User: My target is a histidine kinase from Alphaproteobacteria, possibly just one domain of it: MATILIVEDEVFVLQAAEWAVEDMGHSPLMASDLTEALAHLSASGSIDALFVDIRLRALARGGYDVANQAIRIRPDLRVLYTSGTPLNTEMASLFVNGGQFLAKPYTPEDLGTSLGSLLETLGQ

The starting binder is this antibody Fv: VH: QVQLVQSGAEVKKPGASVKVSCKASGYTFIVAFDNWMRQAPGQGLEWMGWINTVSGYATYADKFQGRVTFTLDTSISTAYMELSRLRSDDTAVYYCAREGLSGGDPLIAYWGQGTLVTVSS VL: DVVMTQSPLSLPVTLGQPASISCRSSQSLLFSEGGAYLHWYLQKPGQSPQLLIYLASNRASGVPDRFSGSGSGTDFTLKISRVEAEDVGVYYCMQDRQTTFTFGQGTKLEIK

How does it sit on the target?

Reply: The structures and binding effects here are all computed, not measured. Residues are numbered sequentially along each chain, not by an antibody scheme.

The Fv gathers around two target arginines. Target R61 forms salt bridges with heavy-chain D105 and light-chain D96, while light-chain F31, Y37 and L55 rest against it. Target R72 pairs with heavy-chain E99 and is flanked by heavy-chain F33 and W50 and light-chain T99. Heavy-chain P106 lies on target L34, D65 and Q69, and CDR-L3 runs along target S93 to F95.

User: Imagine a mutant differing only by light-chain L30→M. How does its affinity compare with the parent, the best design so far?

Reply: Predicted affinity is comparable. This CDR-L1 leucine only grazes target L94, and methionine grazes target E90 as well. Heavy-chain I30 also picks up target L38, without evident benefit, so the parent stays.

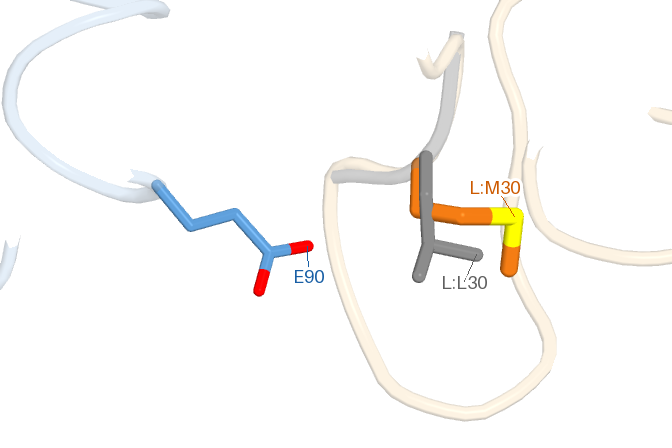
Light-chain L30→M near target E90, with the old side chain gray, the new one orange and target residues blue. Only one of the repeated predictions is pictured each time, with dashes for its possible hydrogen bonds; a bond that most other predictions lack is treated as absent in the text.

User: Weaker or stronger: the binder with light-chain R97→D?

Reply: Much weaker, by prediction. In CDR-L3, R97 lies against target L94, hydrogen-bonds to the backbone of target S93, and bonds to target N68 through its own backbone. The mutant cannot be placed reliably, but a short, negative aspartate probably lacks the reach to replace arginine.

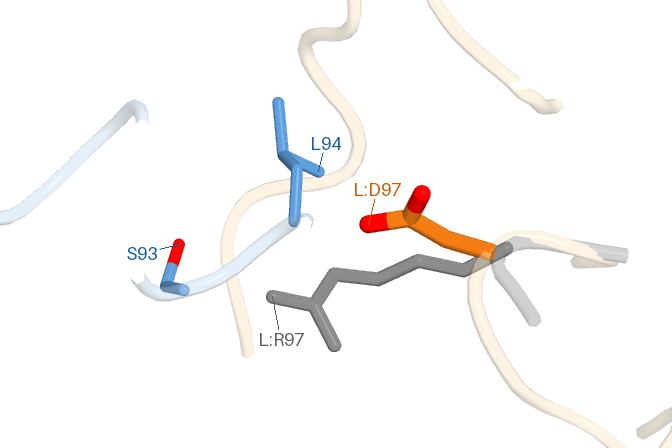
Light-chain R97→D, overlaid on the parent's pose, beside target S93 and L94.

User: Would you classify light-chain F101→Y as affinity-enhancing, affinity-reducing or neutral?

Reply: Strongly affinity-reducing in the predictions. F101, in CDR-L3, only brushes target R72, and the mutant has no dependable pose, so contacts don't explain the loss. There may be no room for the added hydroxyl.

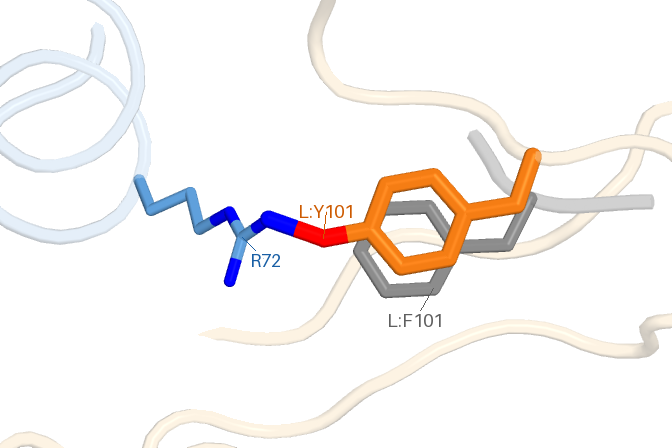
Light-chain F101→Y beside target R72.

User: Assume light-chain F101→S instead. Is binding predicted to drop?

Reply: Yes, it is predicted to drop sharply. Serine removes the ring near target R72, and the complex is again uncertain. Since both a larger and a smaller polar replacement fare badly, phenylalanine may support the site through a snug, nonpolar fit.

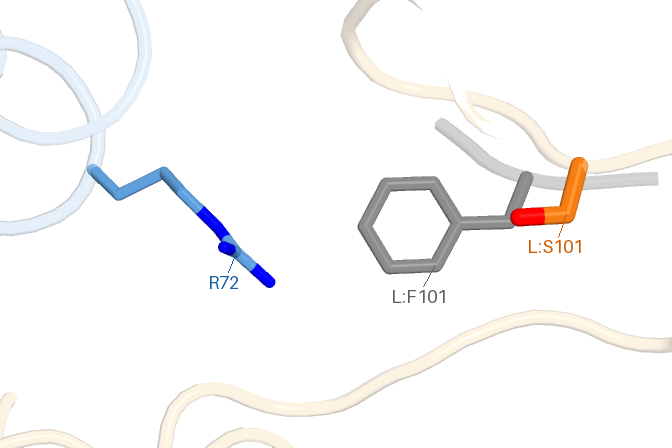
Light-chain F101→S beside target R72.

User: How does affinity compare if the only change is light-chain S32→Y?

Reply: It is predicted to be roughly unchanged. This CDR-L1 serine hardly reaches target A60, whereas tyrosine settles against target Y64. Meanwhile, heavy-chain D105 loses its salt bridge to target R61, and heavy-chain P106 leaves target L34. The gain and losses may cancel, and the mutation is not kept.

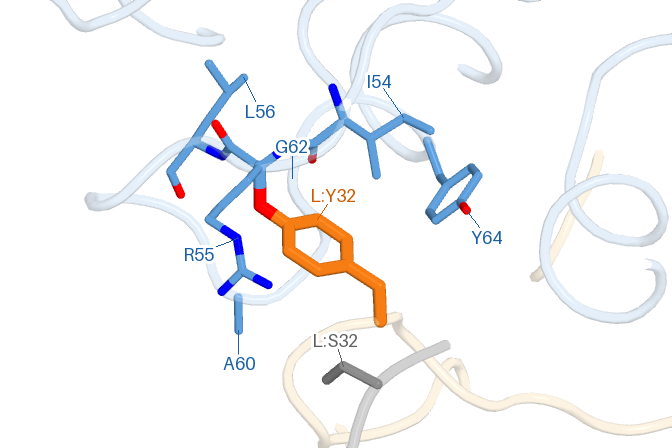
Light-chain S32→Y among target residues including A60, G62 and Y64.

User: Is heavy-chain W50→E weaker or stronger?

Reply: Predicted binding is far weaker. The CDR-H2 tryptophan lies against target R72, and aromatic faces suit arginine's flat, positive tip. Glutamate offers an opposite charge, yet no convincing complex emerges, suggesting that the broad ring matters more here.

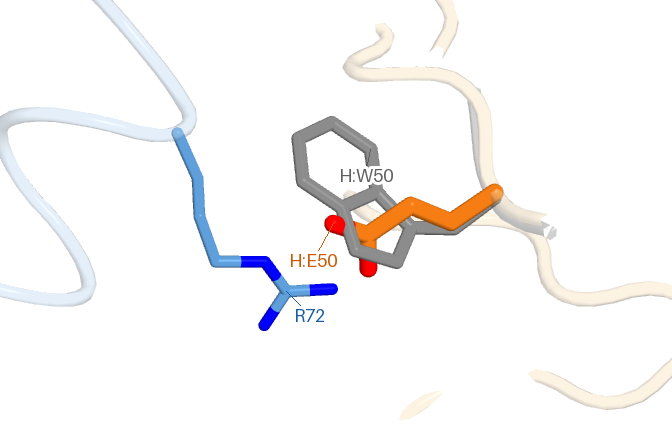
Heavy-chain W50→E, overlaid on the parent's pose, beside target R72.

User: Enhancing, reducing or neutral: where does light-chain D96→S fall?

Reply: It is computed to reduce affinity greatly. D96, in CDR-L3, forms a salt bridge with target R61, which neutral serine cannot do. The mutant's placement is unresolved, but losing that charge pair is the likely cause.

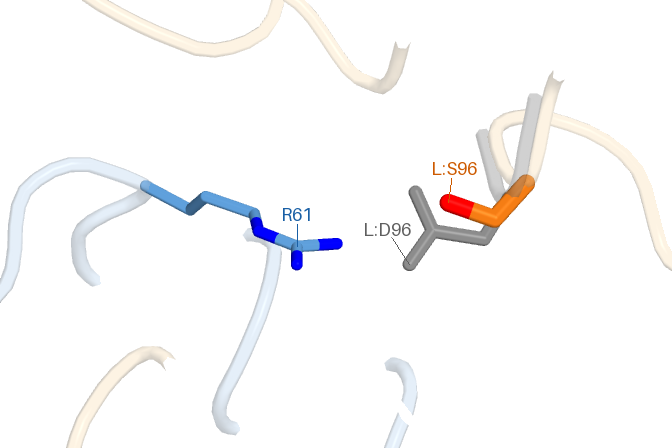
Light-chain D96→S, overlaid on the parent's pose, beside target R61.

User: Suppose heavy-chain N52→I is introduced. Does predicted binding drop, rise or hold?

Reply: It is predicted to drop steeply. N52, in CDR-H2, only skims target R72 and I73, and the mutant gives no trustworthy pose, so the cause is unclear. A branched, nonpolar side chain might disturb the loop.

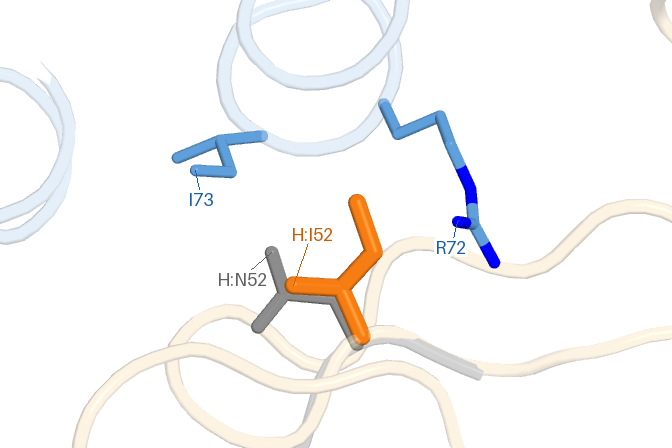
Heavy-chain N52→I, overlaid on the parent's pose, near target R72 and I73.

User: Picture the parent with just heavy-chain P106→F. How does its affinity compare?

Reply: Modelled affinity is about the same. The CDR-H3 proline touches target L34, D65 and Q69, and its backbone hydrogen-bonds to target R61. Phenylalanine exchanges these for packing against target L38, apparently an even trade. The starting design remains the parent.

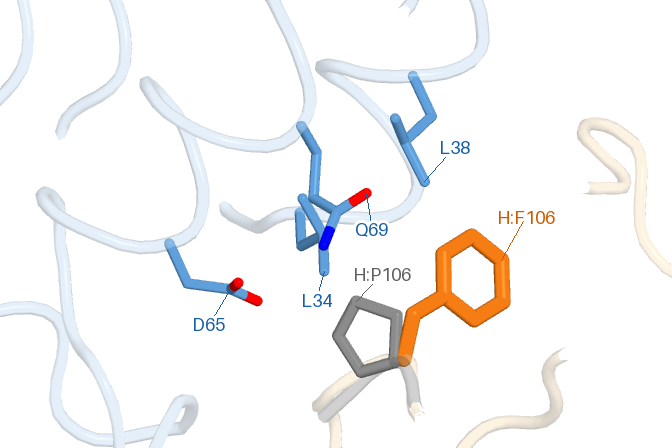
Heavy-chain P106→F with target L34, L38, D65 and Q69.

User: Weaker or stronger with heavy-chain D105→E?

Reply: Stronger, by prediction. The CDR-H3 aspartate pairs with target R61 but sits near the like charge of target D65. Glutamate, one carbon longer, keeps the salt bridge, lies against target L59 and A60, and hydrogen-bonds to the backbone of A60. That reach seems to outweigh a lost contact between heavy-chain F33 and target I73. This mutant becomes the parent.

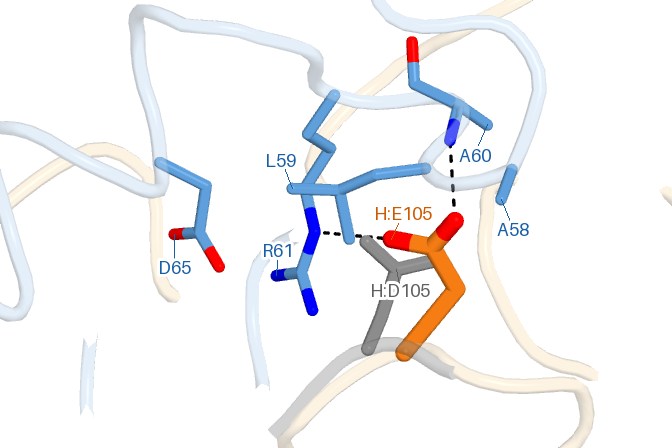
Heavy-chain D105→E with target L59, A60, R61 and D65.

User: On that parent, how would you classify heavy-chain F33→D?

Reply: As strongly affinity-reducing, according to the predictions. F33, in CDR-H1, rests on target R72, and with aspartate no reliable arrangement appears. As at heavy-chain W50, an acid seems a poor substitute for a ring beside this arginine.

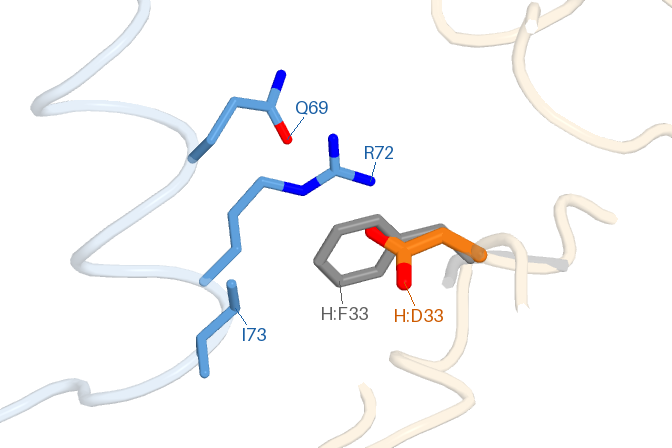
Heavy-chain F33→D, overlaid on the parent's pose, with target Q69, R72 and I73.

User: Assume heavy-chain V31→M. Is binding expected to fall, rise or stay level?

Reply: It is expected to fall a long way. This CDR-H1 valine has only glancing contact with target L38, and the mutant's pose is uncertain. The longer methionine might crowd the loop, but the contacts don't settle it.

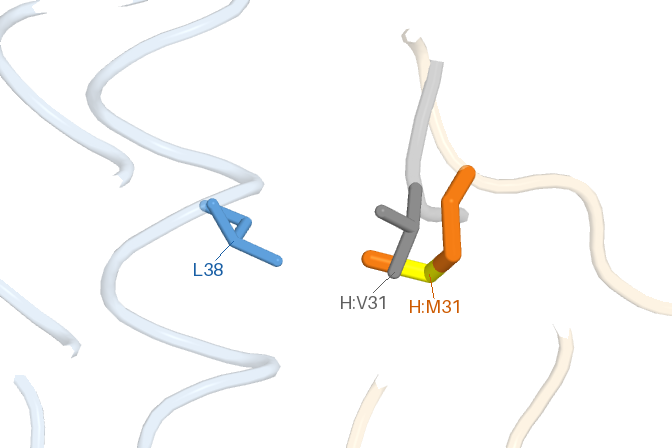
Heavy-chain V31→M, overlaid on the parent's pose, near target L38.

User: Imagine the parent altered only by heavy-chain P106→I. How does affinity compare?

Reply: Predicted affinity is higher. Like proline, isoleucine sits against target L34 and Q69 and keeps the backbone hydrogen bond to target R61. Elsewhere, light-chain Y37 gains a hydrogen bond to target N68, while heavy-chain E105 comes near the like charge of target D65.

The unchanged local contacts don't explain the gain. Isoleucine may let the loop settle while still fitting a site that phenylalanine, on the earlier parent, does not occupy. It is carried forward with heavy-chain E105.

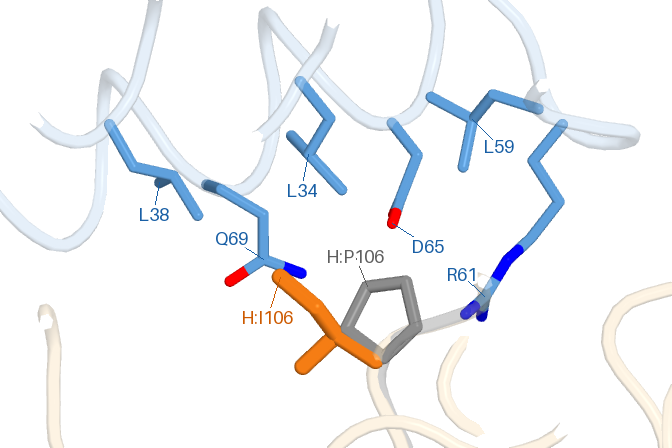
Heavy-chain P106→I among target residues including L34, R61 and Q69.

User: Weaker or stronger: the binder with light-chain Y37→F?

Reply: It is predicted to be stronger. The CDR-L1 tyrosine lies against target R61 and hydrogen-bonds to target N68. Phenylalanine gives up that bond, keeps the arginine contact and adds target L94, whose backbone also gains a hydrogen bond from light-chain Q98. A nonpolar ring plausibly suits the neighboring leucine better. The mutation is kept.

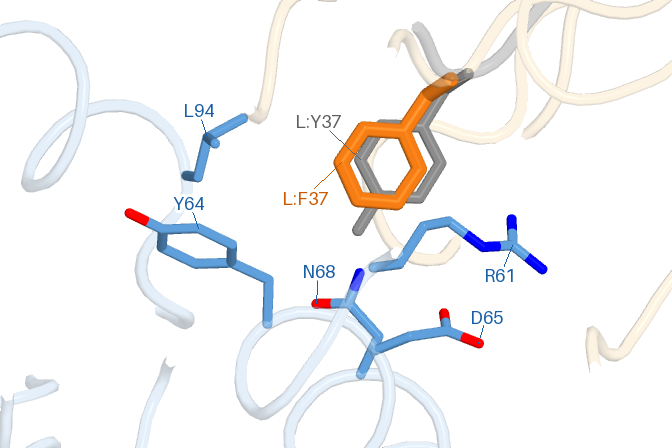
Light-chain Y37→F with target R61, Y64, D65, N68 and L94.

User: Which design comes out best overall?

Reply: The one combining heavy-chain D105→E and P106→I with light-chain Y37→F. It is predicted to bind far better than the start, with a confidently modelled interface.

Its sequence is: VH: QVQLVQSGAEVKKPGASVKVSCKASGYTFIVAFDNWMRQAPGQGLEWMGWINTVSGYATYADKFQGRVTFTLDTSISTAYMELSRLRSDDTAVYYCAREGLSGGEILIAYWGQGTLVTVSS VL: DVVMTQSPLSLPVTLGQPASISCRSSQSLLFSEGGAFLHWYLQKPGQSPQLLIYLASNRASGVPDRFSGSGSGTDFTLKISRVEAEDVGVYYCMQDRQTTFTFGQGTKLEIK

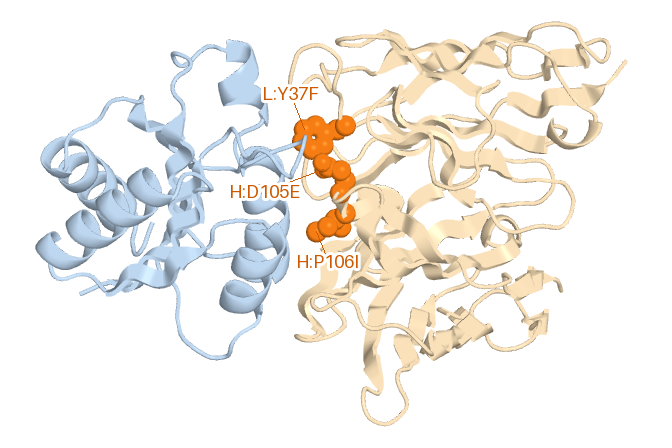
The whole final complex, with the target pale blue, the binder pale orange and side chains that differ from the start as orange spheres.

User: What does this target want from a binder?

Reply: The predictions favor surrounding each of the two target arginines with both acids and rings. For target R61, that means acidic light-chain D96, the longer acid at heavy-chain E105, and aromatic light-chain F31 and F37. For target R72, heavy-chain E99 supplies the charge, while heavy-chain F33 and W50 and light-chain F101 supply the rings.

They also favor a branched hydrophobic residue at heavy-chain 106, against target L34 and Q69, and the long light-chain R97 along target S93 and L94. Light-chain 30 and 32 tolerate the replacements tried, without gain.

The predictions argue against swapping the heavy-chain rings at 33 and 50 or light-chain R97 for acids, removing the charge of light-chain D96, or putting a hydroxyl-bearing residue at light-chain 101. They also favor leaving heavy-chain V31 and N52 alone: a residue that makes little contact with the target is not necessarily free to change.